# Changing a minibinder for an N-terminal E2 ubiquitin-conjugating enzyme

The target is a eukaryotic N-terminal E2 ubiquitin-conjugating enzyme, from the family that helps attach ubiquitin to other proteins.

Target sequence: TVFCSFDYVFLMIWIVDMEGASGTLYEGEKFQLLFKFSSRYPFDSPQVMFTGDNIPVHPHVYSNGHICLSILTEDWSPALSVQSVCLSIISMLSSCKEKRRPPDNSFYVRTCNKNPKKTKWWYHDDTC

Starting binder sequence: QYSMEHVIILFGVAANAESPAELRERLAIAQIFQDGVREDSPNMQRLRRILARIRALAAAGDPNARATLERRLREFMEDLKRQ

Computed backbone of the complex, before any changes:
């Protein structure tokens, strides 16, 4: 079972605490997600990234916390909730077979936009 | 399939409006989502009362409408944390 708790730092910036699912490579690990909602929410997706002291090592998670996940960009729907996004991220982590950074991690981190919604994703070895 | 979560977020966006016109636009959007929430809890009833009051203030051109929304939302969020 996945548990998420909310901390409202600002009215449009949320911090969500998550824990890795039992039986996965992330069992017992604690993560934080930052959600930042824009003035066009819910028609634009929120900015979502890992933050805090433990950014999970995963082929779709960059070391700066940016996440390569389609529902955060092209598959966003106004009906999606913070909870549904969190569940999707837990699912992504839970399916991981090998902890590694994306192969372009160093280049991406040096060159990326601070807002991951504006990043055009480069695909490497798995669908993203 | 809208939820109280959607309404809370939209109130936060509206509280950061930079103009009275933007505030009215964001409140209208919040109303649409709020009308789609089936939950009838005390928390949801409170949010409905907040929106009705702020929309009335904004419609009357009250210069404090945005600040009032921000204050009431912060109070609501603090109360929610204690639950």
């Amino acid at each position: 079972t996945v548990f998420c708790s909310f901390d409202y730092v600002f009215l449009m910036i949320w911090i969500v605490d998550m824990e890795g699912a039992s039986g996965t490579l992330y069992e017992g690990e604690k993560f934080q997600l930052l959600f930042k909602f824009s003035s066009r929410y819910p028609f634009d997706s929120p900015q979502v990234m890992f933050t805090g002291d433990n950014i999970p090592v995963h082929p779709h998670v960059y070391s700066n916390g940016h996440i390569c996940l389609s529902i955060l960009t092209e598959d966003w729907s106004p009906a999606l909730s913070v909870q549904s996004v969190c569940l999707s991220i837990i699912s992504m982590l839970s399916s991981c077979k090998e902890k590694r950074r994306p192969p372009d991690n160093s280049f991406y981190v040096r060159t990326c936009n601070k807002n991951p919604k504006k990043t055009k994703w480069w695909y490497h070895d798995d669908t993203c | 399939q809208y939820s109280m979560e959607h309404v809370i977020i939209l109130f936060g966006v509206a509280a950061n409006a930079e103009s009275p016109a933007e505030l009215r636009e964001r409140l209208a959007i919040a109303q649409i989502f709020q009308d789609g929430v089936r939950e009838d809890s005390p928390n949801m009833q409170r949010l409905r009362r907040i929106l009705a009051r702020i929309r009335a203030l904004a419609a009357a051109g009250d210069p404090n409408a945005r600040a009032t929304l921000e204050r009431r939302l912060r109070e609501f969020m603090e109360d929610l944390k204690r639950q």

The site on the target is mostly loops, with some strand and helix, and it is rich in hydrophobic side chains such as Leu11, Trp14, Phe37 and Tyr41. The binder, a helical protein of 83 residues, starts with helix 1 against this surface and further contacts from helices 2 and 4.

All structures and outcomes here are computed predictions, untested by experiment. Each variant is made from the best design so far, called the working design, and compared with it.

## Isoleucine for Val13, leucine for Ile29

Is binding preserved, improved or reduced with isoleucine in place of the binder's Val13 and leucine in place of Ile29? Improved, by prediction.

On helix 1, Val13 rests against the target's Ser39, while the larger isoleucine also reaches Met12 and Tyr41. On helix 2, Ile29 has no steady partner, but leucine finds the target's Phe43. The added hydrophobic contact plausibly outweighs a lost hydrogen bond between the binder's Arg26 and the target's Ser39 backbone, though neither change can be credited alone. Both enter the working design.

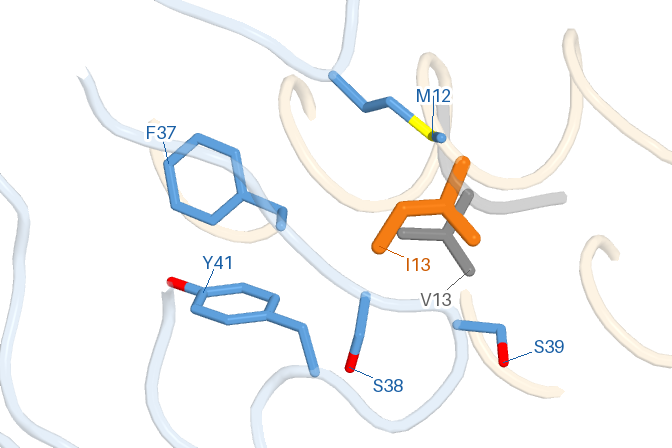
Isoleucine (orange) replaces the binder's Val13 (gray) near target residues Met12, Phe37, Ser39 and Tyr41 (blue). Dashes in these pictures mark polar contacts in a single prediction; some don't hold up in repeat predictions, and the text doesn't count them.

## Leucine for Ile13

Would leucine in place of the binder's Ile13 improve the design? No, it is predicted to be a lateral move.

Leucine keeps the target's Met12 but lets go of Ser39 and Tyr41, and the binder's Asn16, Glu70 and Lys81 lose contacts too. The binder's Arg26 regains its hydrogen bond, which may compensate. Isoleucine stays.

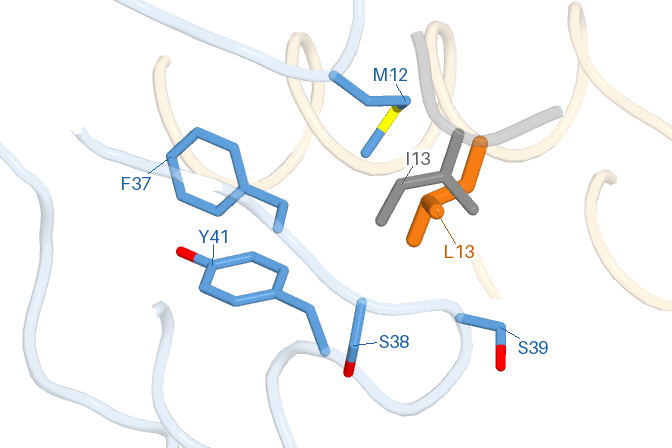
Leucine replaces the binder's Ile13 near the target's Met12, Ser39 and Tyr41.

## Aspartate for Glu5

Would aspartate in place of the binder's Glu5 hurt binding? No, it is actually predicted to help.

From helix 1, glutamate lies against the target's Trp14, Ser81 and Val82 and hydrogen-bonds to the Val82 backbone. Aspartate, a carbon shorter, touches Val82 and bonds to the backbone of the target's Gln83 instead. That geometry may suit the acid better, but with several contacts fading here and elsewhere, the gain has no clear explanation. Asp5 is carried forward.

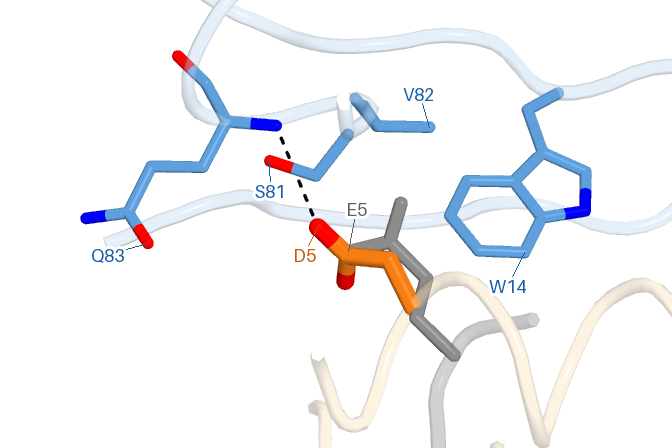
Aspartate replaces the binder's Glu5 beside the target's Trp14, Ser81, Val82 and Gln83.

## Glutamine for Arg26, asparagine for Glu70

What happens to binding with glutamine in place of the binder's Arg26 and asparagine in place of Glu70? It is predicted to weaken.

Position 26, on helix 2, only grazes the target's Ser39 either way. On helix 4, Glu70 leans on the target's Phe10, whereas the shorter asparagine merely brushes Leu11. The lost packing or the removal of the charges could be responsible. Neither change is kept.

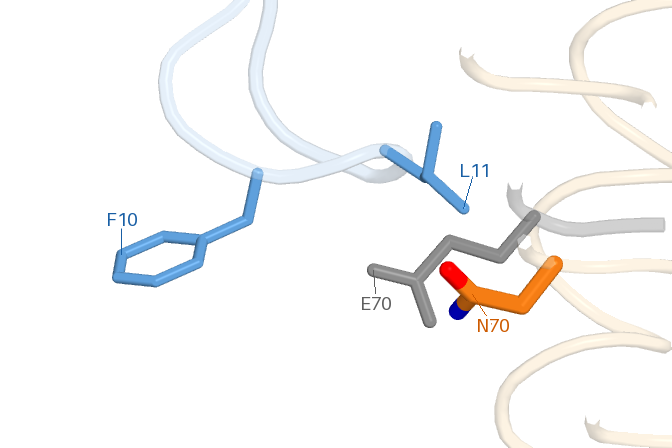
Asparagine replaces the binder's Glu70 near the target's Phe10 and Leu11.

## Proline for Ile13, glutamine for Arg74

Would proline in place of the binder's Ile13, with glutamine in place of Arg74, be an improvement? No, the prediction is a large setback.

Ile13 normally meets the target's Met12, Ser39 and Tyr41, and Arg74, on helix 4, meets the target's Phe10. The variant cannot be placed reliably on the target. Proline lacks the backbone NH that a helix uses for hydrogen bonding, so it may distort helix 1, but its effect is not isolated. Both changes are dropped.

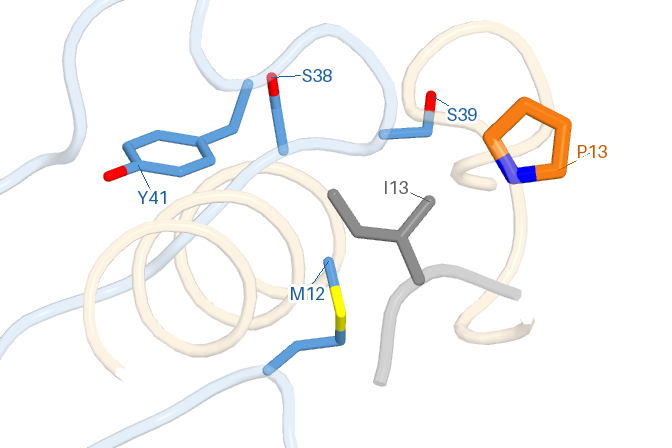
Proline replaces the binder's Ile13, overlaid on the earlier pose near the target's Met12, Ser39 and Tyr41.

## Tyrosine for His6

Would tyrosine in place of the binder's His6 hurt its hold on the target? Yes, it is predicted to hurt badly.

This helix 1 histidine sits against the target's Tyr41 and Ser81 and hydrogen-bonds to the backbone of Pro78 and Leu80. Tyrosine retains those bonds but trades Tyr41 for Pro42, while the binder's Asp5 loses the target's Val82 and Gln83. The bigger ring may nudge this end of the helix out of place, so intact hydrogen bonds alone do not guarantee a good fit. His6 stays.

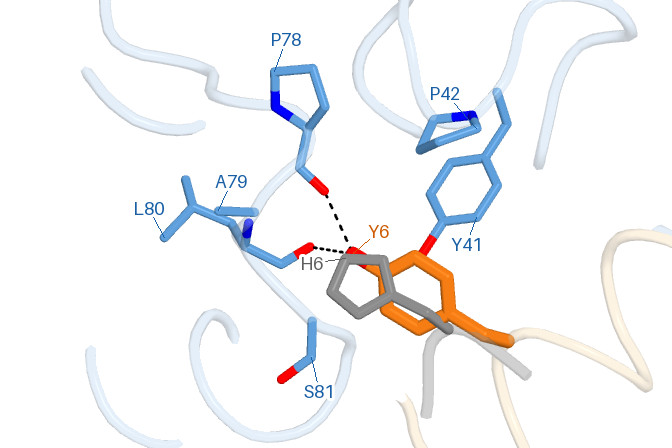
Tyrosine replaces the binder's His6 among the target's Tyr41, Pro42, Pro78, Leu80 and Ser81.

## Valine for Ile9, tyrosine for Gly12

Is binding preserved, improved or reduced with valine in place of the binder's Ile9 and tyrosine in place of Gly12? Reduced, as modelled.

Both lie on helix 1. Valine meets the same target residues as isoleucine: Trp14, Phe37 and Tyr41. Glycine hardly reaches the target's Leu11 and Met12, while tyrosine packs against and hydrogen-bonds to the target's Tyr8. The binder's Met77 also gains Tyr8, but its Leu73 loses Leu11. Valine may fill its space less well, or tyrosine may displace helix 4. The working design stands.

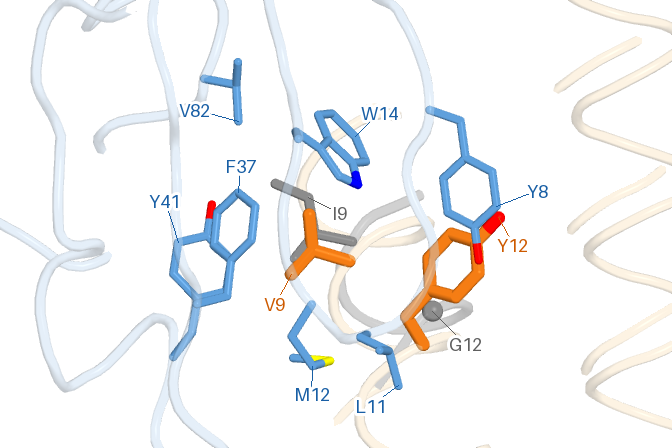
Valine and tyrosine replace the binder's Ile9 and Gly12 near the target's Tyr8, Leu11, Trp14, Phe37 and Tyr41.

## Tryptophan for Ile9, methionine for Ala15

Would tryptophan in place of the binder's Ile9 and methionine in place of Ala15 make a better design? No, predicted binding falls sharply.

No dependable binding arrangement emerges. Tryptophan may be too bulky for the aromatic cluster that holds Ile9, or methionine may crowd the target's Leu11, which alanine just skims from helix 1. Neither is adopted.

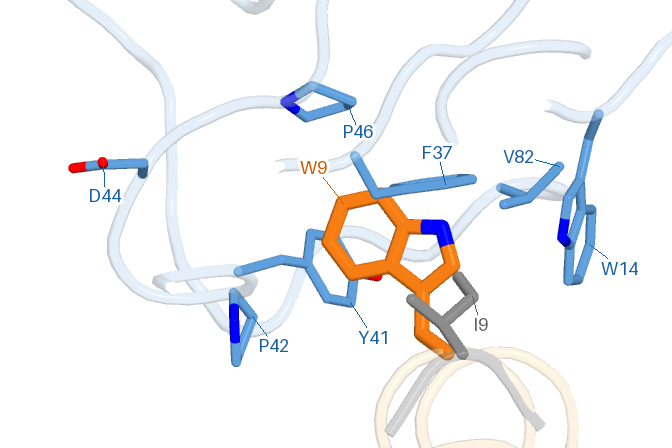
Tryptophan replaces the binder's Ile9, overlaid on the earlier pose near the target's Trp14, Phe37 and Tyr41.

## Tryptophan for Asn16

Would tryptophan in place of the binder's Asn16 harm binding? Yes, severely, according to the prediction.

This helix 1 asparagine makes only glancing contact with the target's Phe10 and Met12, yet with tryptophan the binder's position becomes uncertain. The contacts do not show why. Light contact need not mean there is room for a large ring. Asn16 remains.

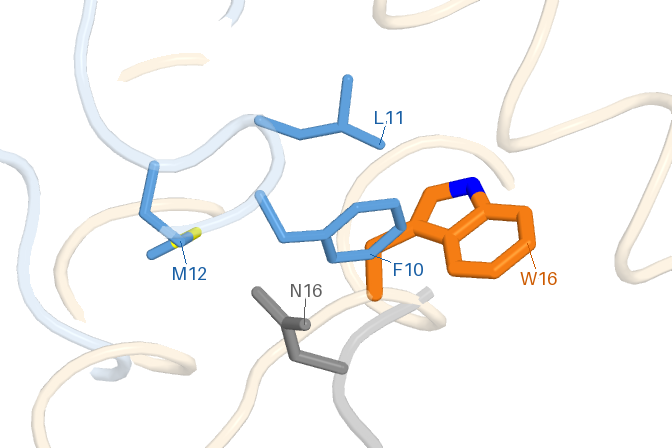
Tryptophan replaces the binder's Asn16, overlaid on the earlier pose near the target's Phe10, Leu11 and Met12.

## Serine for Asp5, valine for Ala15

How does binding fare with serine in place of the binder's Asp5 and valine in place of Ala15? It is predicted to improve.

Serine gives up the hydrogen bond to the target's Gln83 but keeps Val82 and adds Trp14. Valine settles against the target's Leu11, which alanine scarcely reaches. A small uncharged residue and a modestly larger hydrophobic one plausibly suit these nonpolar partners, though their shares of the gain are unknown. Both join the working design.

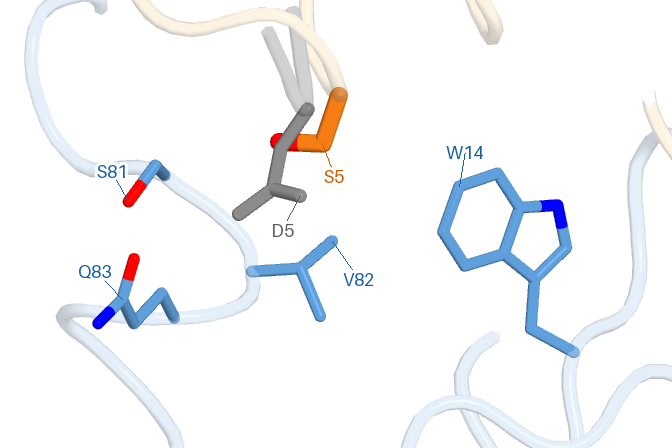
Serine replaces the binder's Asp5 beside the target's Trp14, Ser81, Val82 and Gln83.

## Methionine for Gln1, isoleucine for Phe33

Would methionine in place of the binder's Gln1 and isoleucine in place of Phe33 improve on the working design? No, a setback is expected.

At the tip of the chain, either residue only brushes the target's Ala79. On helix 2, Phe33 lies against the target's Pro42 and Phe43, and isoleucine holds neither. Losing the ring looks the likelier cause, although the pair cannot prove it. Both changes are discarded.

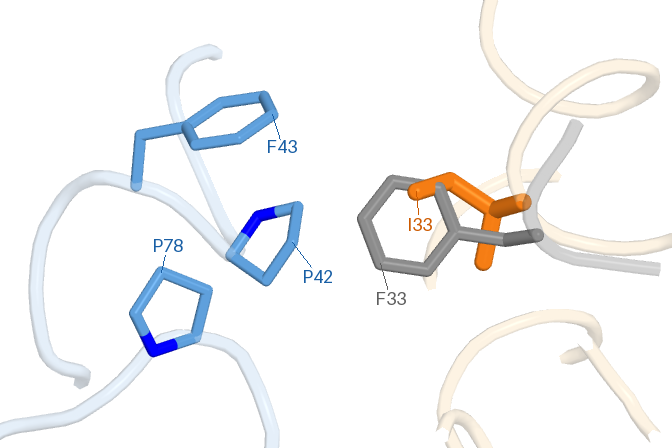
Isoleucine replaces the binder's Phe33 near the target's Pro42, Phe43 and Pro78.

## Valine for Phe33

Would valine in place of the binder's Phe33 hurt on its own? Yes, it is predicted to.

Valine also loses the target's Pro42 and Phe43, and the binder's Ser5 slips away from the target's Trp14 and Val82. Together with the isoleucine result, this suggests that being hydrophobic is not enough here, and that the ring's reach and flat face matter. Phe33 stays.

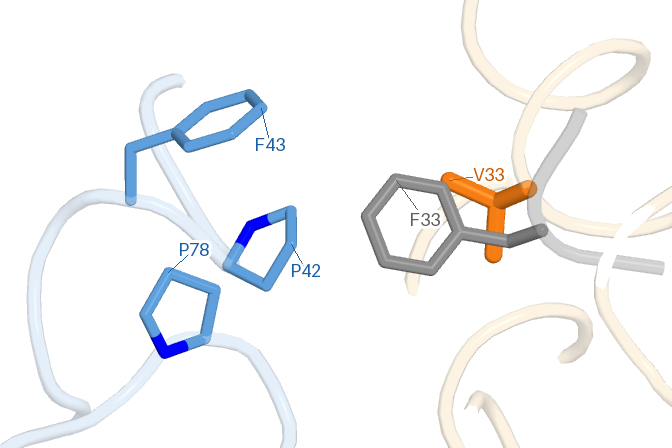
Valine replaces the binder's Phe33 near the target's Pro42, Phe43 and Pro78.

## Tyrosine for Ser3

Is binding preserved, improved or reduced with tyrosine in place of the binder's Ser3? Greatly reduced, in the prediction.

Ser3, in the loop before helix 1, just grazes the target's Ser81, and the variant has no trustworthy placement. Serine often caps the start of a helix, so tyrosine might remove that support or simply crowd the target. Serine is retained.

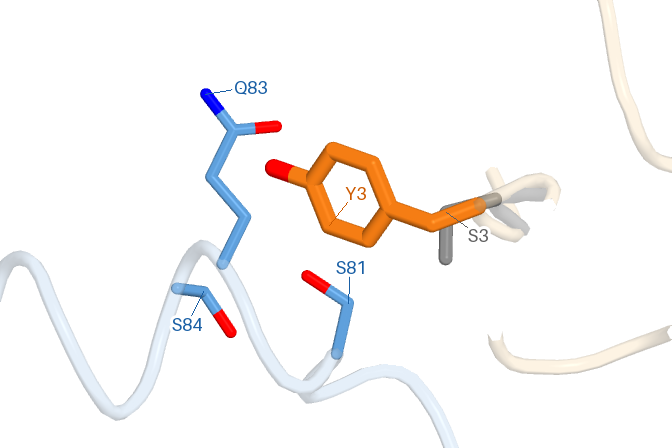
Tyrosine replaces the binder's Ser3, overlaid on the earlier pose near the target's Ser81, Gln83 and Ser84.

## Phenylalanine for Leu80

Would phenylalanine in place of the binder's Leu80 be a step up? No, computed binding is about the same.

Neither side chain makes lasting contact with the target from this spot on helix 4, which probably explains the indifference. The working design keeps leucine.

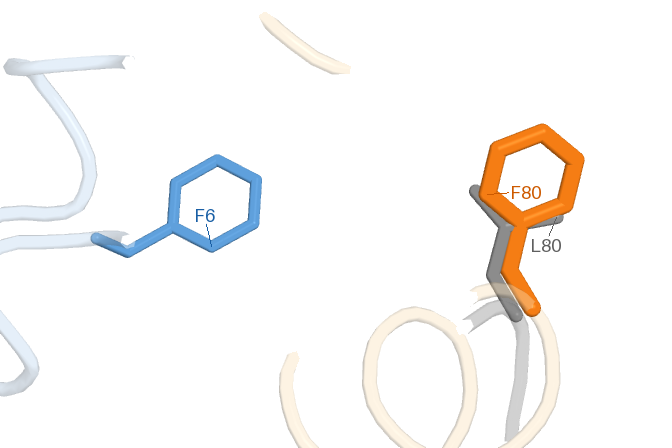
Phenylalanine replaces the binder's Leu80 near the target's Phe6.

## Alanine for Asn16, arginine for Lys81

Would alanine in place of the binder's Asn16 and arginine in place of Lys81 weaken binding? Yes, the predicted loss is large.

Asn16 skims the target's Phe10 and Met12, while Lys81, on helix 4, rests on the target's Phe6. The variant's placement is too uncertain to show new contacts. Both variants that remove Asn16 fare poorly, hinting at a role its contacts miss, but arginine could be responsible here. Neither change is kept.

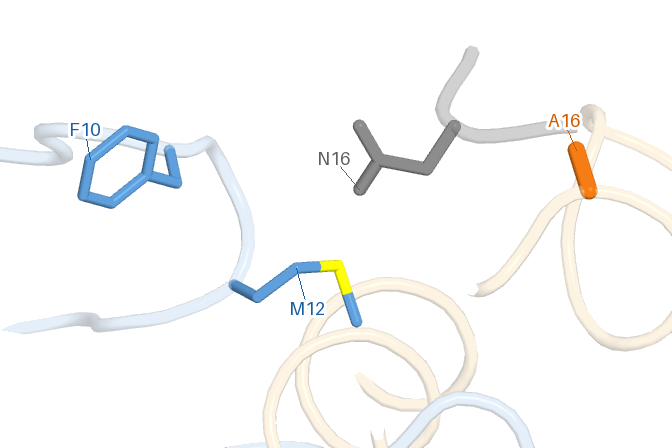
Alanine replaces the binder's Asn16, overlaid on the earlier pose near the target's Phe10 and Met12.

## Methionine for His6

What does methionine in place of the binder's His6 do to binding? It is predicted to reduce it greatly.

Histidine now nestles against the target's Tyr41, Pro42 and Ser81 while bonding to the Pro78 and Leu80 backbone. Methionine's side chain cannot donate hydrogen bonds, and no convincing complex emerges. Since tyrosine makes the bonds and still fares badly, the position seems to need both histidine's polarity and its compact shape. His6 stays.

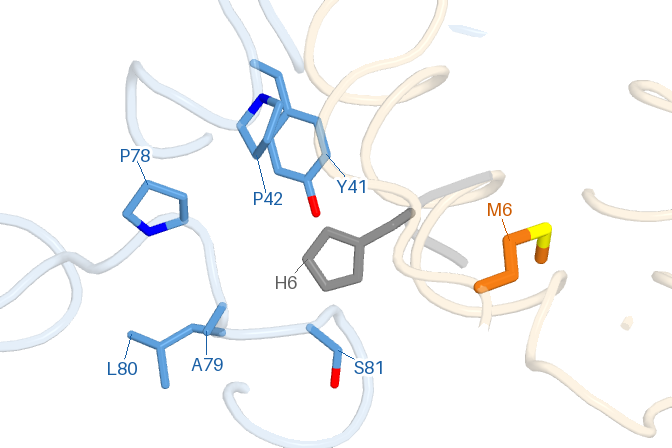
Methionine replaces the binder's His6, overlaid on the earlier pose near the target's Tyr41, Pro42, Pro78 and Leu80.

## What this target wants from a binder

The best design carries serine in place of Glu5, isoleucine in place of Val13, valine in place of Ala15 and leucine in place of Ile29. It is predicted to bind far better than the starting design, and its interface is modelled with confidence.

Final binder sequence: QYSMSHVIILFGIAVNAESPAELRERLALAQIFQDGVREDSPNMQRLRRILARIRALAAAGDPNARATLERRLREFMEDLKRQ

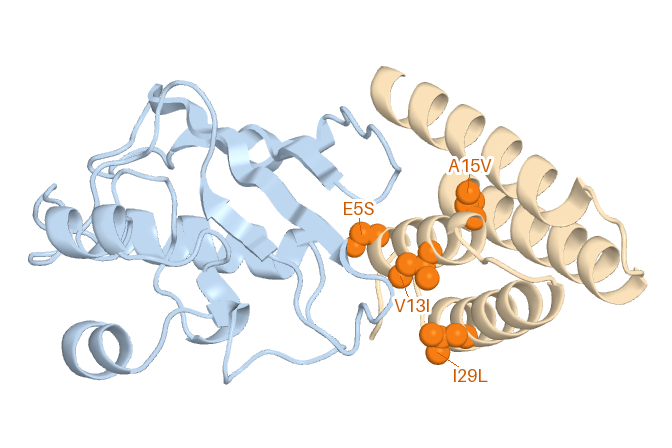
The final complex shows the target in pale blue and the binder in pale orange, with side chains that differ from the start as orange spheres.

The predictions favor an interface built around the binder's helix 1. Histidine at position 6 bonds to the target's loop backbone at Pro78 and Leu80. Isoleucines at 8 and 9 cover the target's Trp14, with the latter also meeting Phe37 and Tyr41. Position 13 suits isoleucine or leucine against the target's Met12. A small serine at 5, by the target's Trp14 and Val82, is favored together with valine at 15, by its Leu11.

From helix 2, the predictions favor leucine at 29 against the target's Phe43 and phenylalanine at 33 against its Pro42 and Phe43. Helix 4 adds support, with the binder's Leu73 on the target's Leu11, and Met77 and Lys81 on the target's Phe6.

The predictions argue against tyrosine or methionine at binder position 6, small branched residues at 33, and large rings at 3 or 16, however lightly those two positions touch. Proline at 13, a smaller or much larger residue at 9, and asparagine at 70 also look unfavorable, though each appears only alongside another change. Overall, the modelled gains come from modest adjustments of size and shape against a largely hydrophobic surface.